# Fitting a nanobody to a bacterial CYTH domain-containing protein

An arginine sits on a strand of our target, a bacterial CYTH domain-containing protein, right beside a glutamate. Nearby, a helix offers a hydrophobic patch of leucine and methionine. Every structure and binding effect we discuss comes from computation, not measurement.

The target: METEFEATFPNIDKNVAREKLKSLGALLKRPEYTQKRVVFNLPTGHEIKGGWLRVRDEGDKTTMSLKVINGSRIEDQKEIYLEVSGFQQAELFLMSIGCERKAYQESKRELWILDNVEITIDEWPFLEPYMEVEGKSKESVKHVSEKLGFDFDKALFCSVAKLYNLKYGISEDIINNQTPEITFEGKNPFGKNETK

The starting nanobody: EVQLVESGGGLVQPGGSLRLSCAASGRTDSYVGVGWYRQAPGKGRELVAGIHTVLGITGYADSVKGRFTISRDNAKNTLYLQMNSLRPEDTAVYYCAFANGNLESLRRGRVAYWGQGTLVTVSS

This is the structural model for those sequences.
Amino acid sequence: METEFEATFPNIDKNVAREKLKSLGALLKRPEYTQKRVVFNLPTGHEIKGGWLRVRDEGDKTTMSLKVINGSRIEDQKEIYLEVSGFQQAELFLMSIGCERKAYQESKRELWILDNVEITIDEWPFLEPYMEVEGKSKESVKHVSEKLGFDFDKALFCSVAKLYNLKYGISEDIINNQTPEITFEGKNPFGKNETK
Amino acid sequence: EVQLVESGGGLVQPGGSLRLSCAASGRTDSYVGVGWYRQAPGKGRELVAGIHTVLGITGYADSVKGRFTISRDNAKNTLYLQMNSLRPEDTAVYYCAFANGNLESLRRGRVAYWGQGTLVTVSS
């Protein structure tokens, strides 16, 4: 299990972010694409505090991860990451061994590289775009974040559930465990019709 | 998202047979624990039969063992319940159910999708 050094900066403007990245000489590695995922609880009796499983269709590959966030520091973010041959087979595998589906979720992602650090522009349904900065160390993530003009002391080290919590005031438990679909063309599950 | 539509219910005499069908549409290929529940008047829902879509393992309520057979036609995305030697106590609304997990999840009532139900009446 490896630490995922990742900082989240909410409420960005996509065009402003792209212009800043270009001005810093960042490489556009992958233009905006759609991600589709199913997230799962671990089997009953094998729970990990702050842990969940994810199968994600990246368009060009399928990934499966055990994710653990147990704390509020950048070091408290852990992942075991796999590439797998198929989305459906991965879902069937996890459900067959006792995992339970929590939600189906869509998002959009755009990938940039600066100084060997990954920078993503992410958009989820009913939420303003946000930026993630991910690298091999806290120091590299901090350095690139500050180059981008962010105050690293205000960085979040969280799942997207925190961002929905901040916007809508709904507990992360409801978002994680009682929100079975989050899709761009579906109804806003949080009871608001807000424009971006 | 999955939609489930039951059919095949009706009125039948004791000792008779019926075959229930559940037509599934949408993203049906990713579900493992699927089966049939029933609800008799004035009672709670009870699991009747389940099938593990990958392994083909089946499970039955004691009250229907030897009389009911669950099966699945993958090509038609259809779940079946063959009900033989029907008794008046089998009278119920029968529901197709797709669980959030495996057969254990189905047994625990961890159901992601329910059908609208089909009525089976067993009487003279």

Numbering runs sequentially along each chain, with no antibody scheme. The nanobody's CDR1 meets that arginine, target R101, and the helix at Q88, E91, L92 and M95. CDR2 also touches target L92, while CDR3 reaches target T44, S96, E100 and R101. All edits are in the binder, and each mutant faces the baseline, our best design so far.

## Mutant 1

Binder D29 rests against target Q88 and makes a backbone hydrogen bond to it; Y113 has no steady contact. Rank D29E with Y113H against the baseline: which binds more strongly?

Neither; they are predicted to be equivalent, and the baseline stays. The longer E29 keeps the packing but loses the hydrogen bond, apparently at little cost. H113 makes no steady contact either.

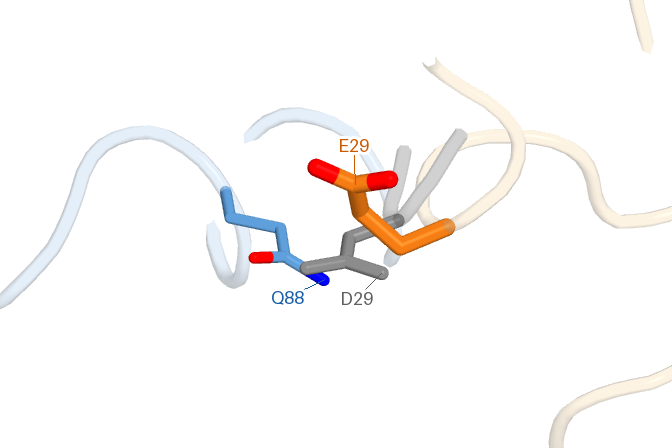
D29E beside target Q88, with the old side chain gray, the new one orange and the target blue. Dashes in these pictures mark polar contacts in a single prediction; the text follows the consensus of the predictions, so the two can differ.

## Mutant 2

Take D29 again, along with H52, which grazes target S96. Does D29S with H52N impair binding?

No, predicted binding improves, and both edits carry forward. S29 keeps the backbone bond to target Q88 and adds a second hydrogen bond, which may help. N52 has no steady contact, and binder N102 loses its bond to target S96. Neither edit can claim the gain alone.

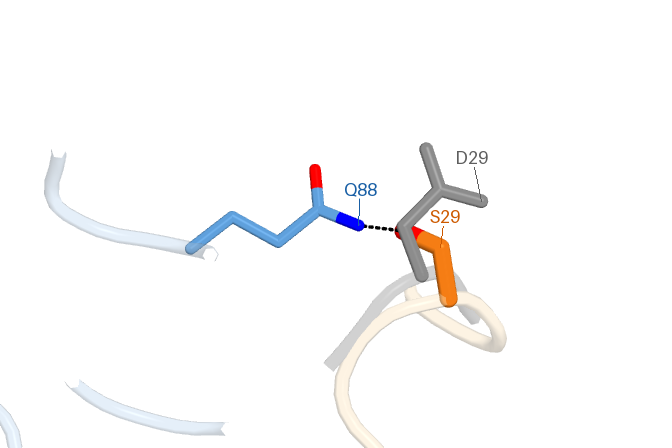
D29S beside target Q88.

## Mutant 3

In CDR1, R27 lies against target Y104, and Y31 against target R101. What is your estimate: does R27G with Y31I strengthen, weaken or preserve binding?

It weakens it greatly, by this prediction, and no reliable bound arrangement emerges. Glycine removes a side chain, and isoleucine lacks the flat ring that suits an arginine, so either could be responsible.

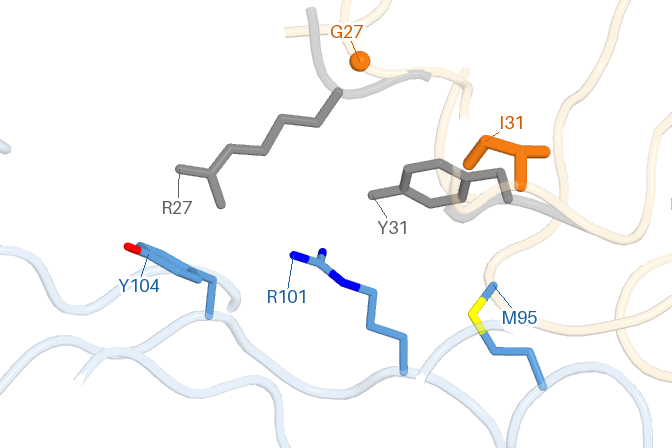
R27G and Y31I with target M95, R101 and Y104.

## Mutant 4

In CDR3, G101 skims target M95, C99 and E100, while R108 packs and hydrogen-bonds with target T44. Does G101T with R108Y make the association less stable?

No, computed stability is about the same, so we keep the baseline. T101 bonds to the backbone of target G98 and C99, but Y108 only brushes T44. Binder S30 trades target E91 for R101, and other contacts shift too. Gains and losses plausibly cancel.

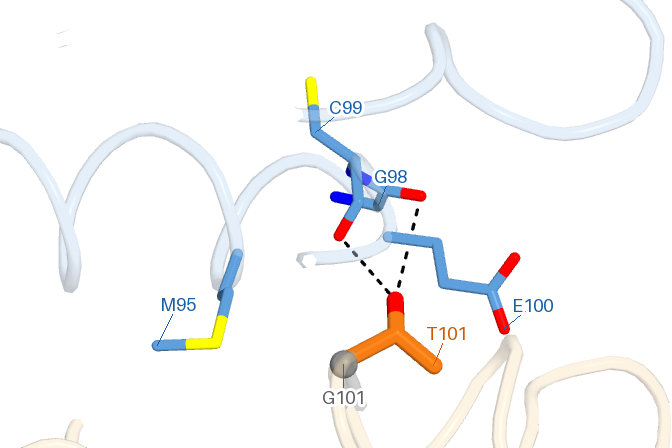
G101T with target M95, G98, C99 and E100.

## Mutant 5

Binder S30 hydrogen-bonds to target E91, and G101 lies near target E100. Which binds more strongly, the baseline or S30I with G101E?

The baseline, by a wide predicted margin. The mutant cannot be placed with confidence. Isoleucine removes a bonding hydroxyl, and the new glutamate may be repelled by target E100.

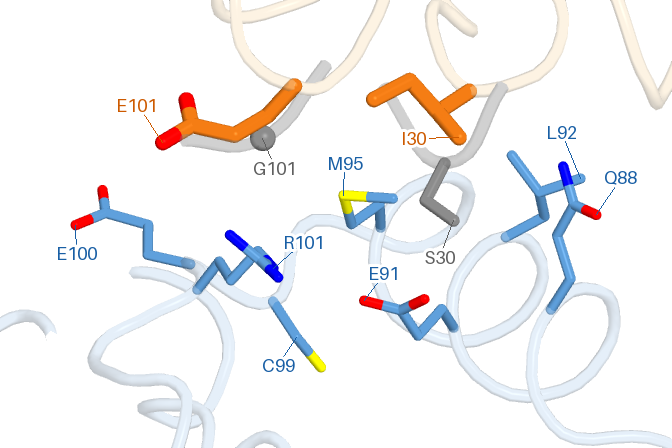
S30I and G101E with target E91, M95, E100 and R101.

## Mutant 6

Binder N100 pairs backbone to backbone with target R101, and N102 lightly touches target M95, S96 and G98. Does N100A with N102Y impair binding?

Yes, modelled binding is severely impaired, leaving no trustworthy pose. Alanine can still make backbone bonds, so an altered loop shape or the tyrosine's bulk may be to blame.

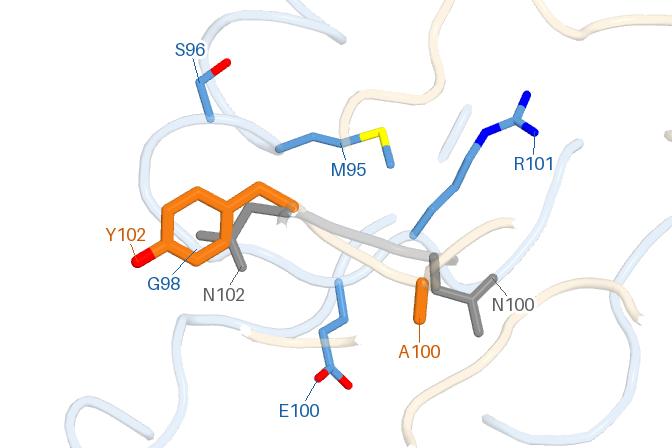
N100A and N102Y with target M95, S96, G98 and R101.

## Mutant 7

Binder V32 packs against target M95, which G101 also grazes. Would you expect V32I with G101I to strengthen, weaken or preserve binding?

The prediction is much weaker binding, with no dependable structure. Both edits add bulk around the same methionine, which suggests crowding.

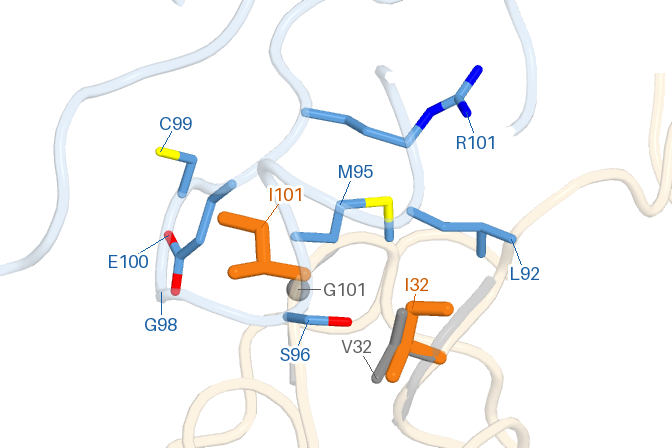
V32I and G101I laid onto the baseline's pose, near target L92, M95 and C99.

## Mutant 8

Binder S105 packs and hydrogen-bonds with target E100, which G101 just reaches. Does G101Y with S105Y destabilize the association?

Yes, it is computed to be far less stable, and the pose is uncertain. Two large rings probably fit poorly where small residues approach the target's strand.

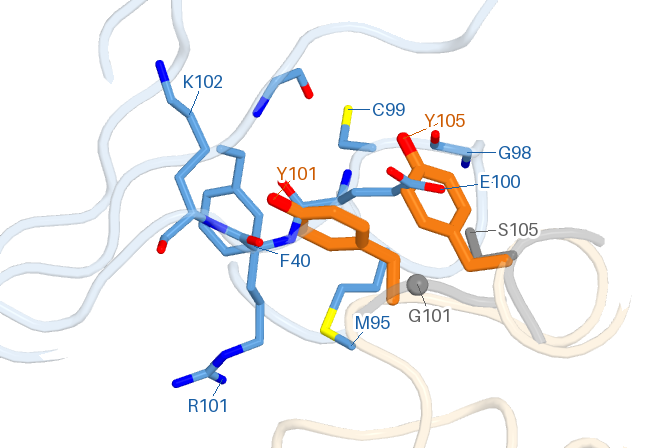
G101Y and S105Y laid onto the baseline's pose, near target F40, N41, M95 and E100.

## Mutant 9

T53 in CDR2 has no steady target contact, while S105 holds target E100. Rank T53P with S105T against the baseline: which binds more strongly?

The mutant is predicted to, and becomes the baseline. T105 packs against target E100 without the hydrogen bond, and P53 makes no lasting contact. New bonds appear elsewhere, from binder S30 and N100 to target R101 and from N52 to target S96. Proline and threonine may steady their loops, though we cannot separate their effects.

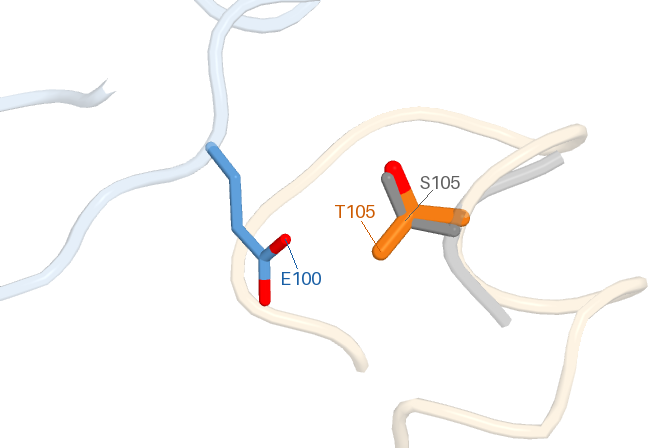
S105T beside target E100.

## Mutant 10

Binder S29 hydrogen-bonds to target Q88, and R110 forms a salt bridge with target E100. Your best estimate for S29G with R110N: stronger, weaker or unchanged?

Weaker, by this prediction. G29 hardly reaches target Q88, and N110 offers E100 a neutral hydrogen bond. Binder T105 and R108 pick up bonds to that glutamate, but they seem not to make up for these changes and for contacts lost at target L92, S96 and R101.

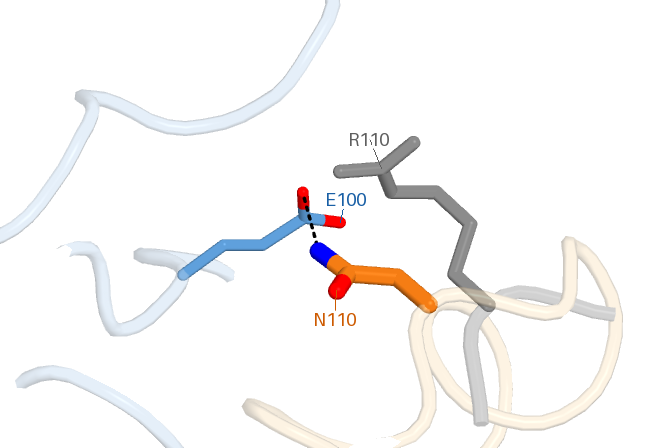
R110N beside target E100.

## Mutant 11

Binder G101 skirts target M95, C99 and E100, and R110 pairs with E100's charge. Does G101M with R110Y impair binding?

Yes, predicted binding falls sharply, and no convincing complex forms. Tyrosine cannot supply the positive charge, and methionine may overfill the space beside the glycine.

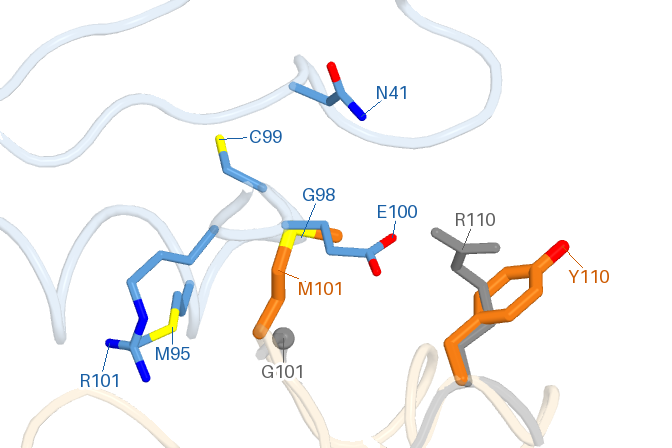
G101M and R110Y laid onto the baseline's pose, near target M95, C99 and E100.

## Mutant 12

Binder R27 now only grazes target Y104, whereas N100 holds target R101 through hydrogen bonds and packing. Does R27L with N100L make the association less stable?

Yes, much less stable in the model, with no reliable pose. Leucine resembles asparagine in size but lacks its bonding amide. That makes N100L the likelier culprit, without clearing R27L.

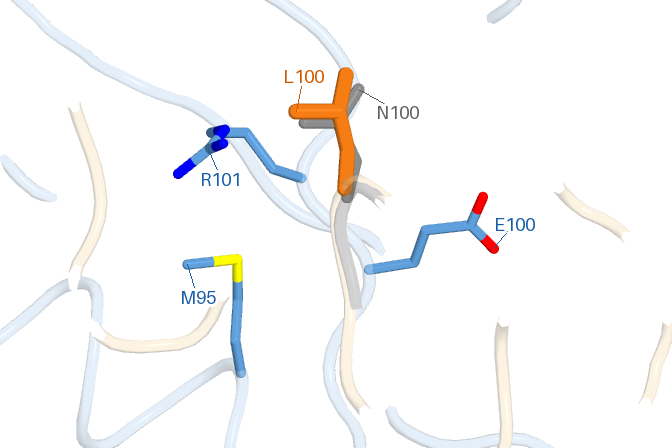
N100L laid onto the baseline's pose, near target M95, E100 and R101.

## Mutant 13

Binder Y31 lies against target R101 and hydrogen-bonds to it, while R110 bridges to target E100. Which binds more strongly, Y31F with R110Y or the baseline?

The baseline is predicted to be far stronger. F31 only brushes target L92, M95 and R101, and Y110 has no steady contact, although T105 gains a bond to target E100. Rings alone seem unable to replace the hydroxyl and the charge.

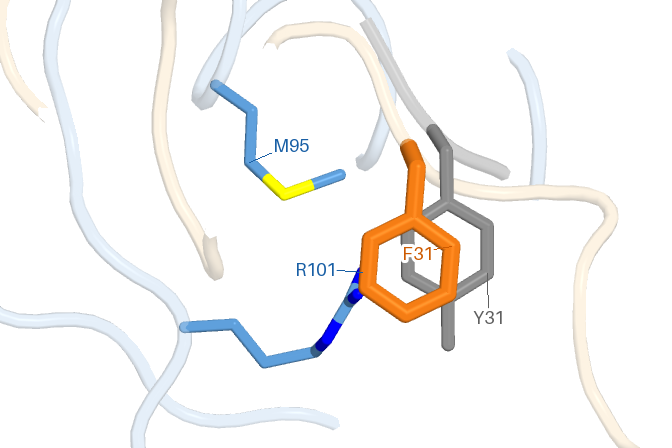
Y31F with target M95 and R101.

## Mutant 14

Binder S29 bonds to target Q88, and L103 in CDR3 has no steady partner. Does S29D with L103I impair binding?

No, computed binding improves, and this is our new baseline. D29 keeps the serine's bonds to target Q88, I103 still has no steady partner, and S30 loses its bond to target E91. These contacts do not explain the gain.

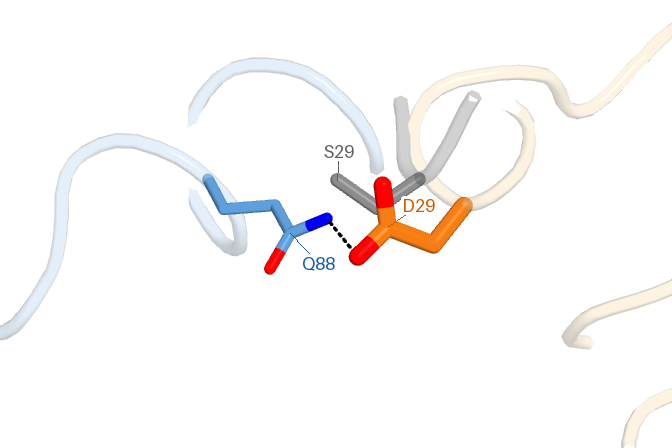
S29D beside target Q88.

## Mutant 15

Binder Y31 holds target R101, and V32 covers target L92 and M95. Would you estimate that Y31H with V32A strengthens, weakens or preserves binding?

It weakens predicted binding greatly, and the nanobody sits differently. H31 still packs and bonds with target R101, but A32 loses the hydrophobic patch. That points toward the shortened side chain, though histidine may contribute.

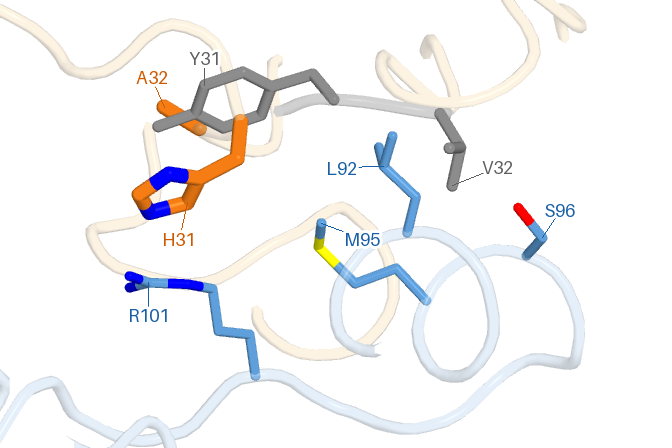
Y31H and V32A with target L92, M95, S96 and R101.

## Mutant 16

Binder S30 makes a backbone hydrogen bond to target R101, and G101 skims target M95 and C99. Does S30T with G101T destabilize the association?

Yes, modelled stability drops steeply, and the placement is unreliable. Since G101T is tolerated in mutant 4, branching at position 30 may be the trouble, or T101 may suit this baseline less well.

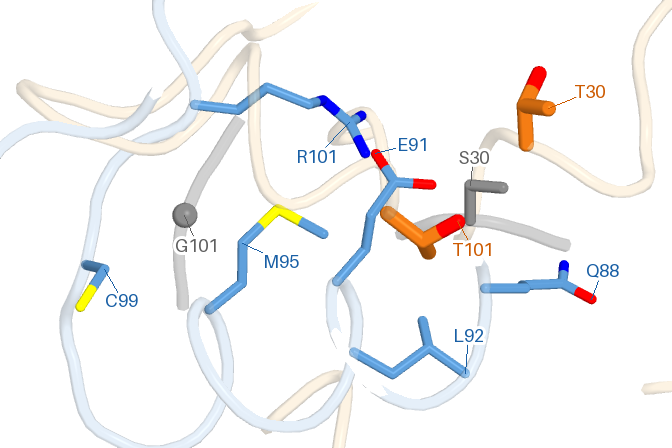
S30T and G101T laid onto the baseline's pose, near target E91, M95, C99 and R101.

## Mutant 17

Binder N102 lightly touches target M95 through G98, and T105 rests on target E100. Rank N102T with T105G against the baseline: which binds more strongly?

The baseline, by a large computed margin, and the mutant has no credible pose. Glycine gives up packing and may loosen CDR3, while a branched residue at 102 could distort it.

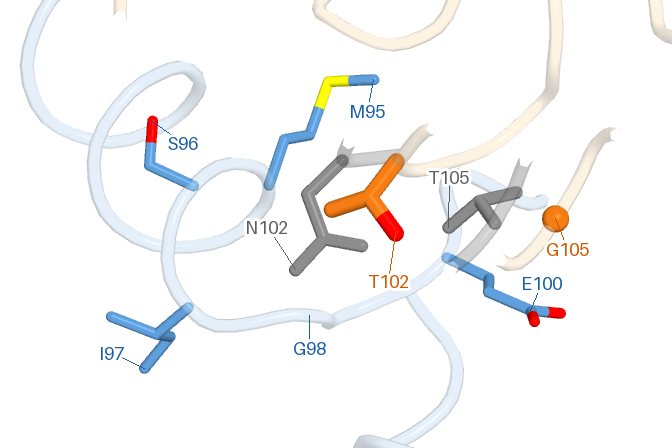
N102T and T105G with target M95, S96, I97, G98 and E100.

## What does this target want?

The best design is mutant 14: EVQLVESGGGLVQPGGSLRLSCAASGRTDSYVGVGWYRQAPGKGRELVAGINPVLGITGYADSVKGRFTISRDNAKNTLYLQMNSLRPEDTAVYYCAFANGNIETLRRGRVAYWGQGTLVTVSS

It carries H52N, T53P, L103I and S105T, with position 29 back at aspartate. Its interface is confidently modelled, and it is predicted to bind far better than the start.

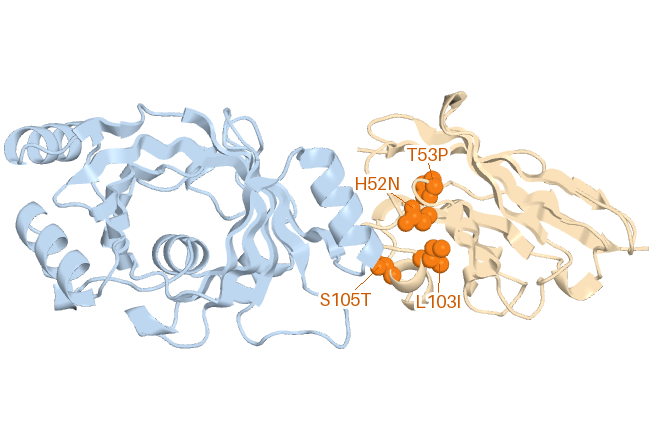
The final complex, with the target pale blue, the binder pale orange and side chains that differ from the start as orange spheres.

The predictions favor a polar grip on the target's strand. Binder Y31 and N100 offer target R101 a hydroxyl-bearing ring and an amide, supported by a small serine at 30. Target E100 suits a positive charge at binder 110 and compact packing at 105, while binder R108 reaches target T44.

Along the helix, they favor valines at binder 32 and 54 against the hydrophobic patch, aspartate or serine at 29 for target Q88, and asparagine at 52 for target S96. Binder P53 and I103 accompany gains without steady contact, perhaps by shaping their loops.

They disfavor stripping the polar groups from binder 31, 100 or 110, shrinking 32, and placing branched residues at 30 or large ones at 101. Because every edit comes with a partner, each of these preferences remains an inference.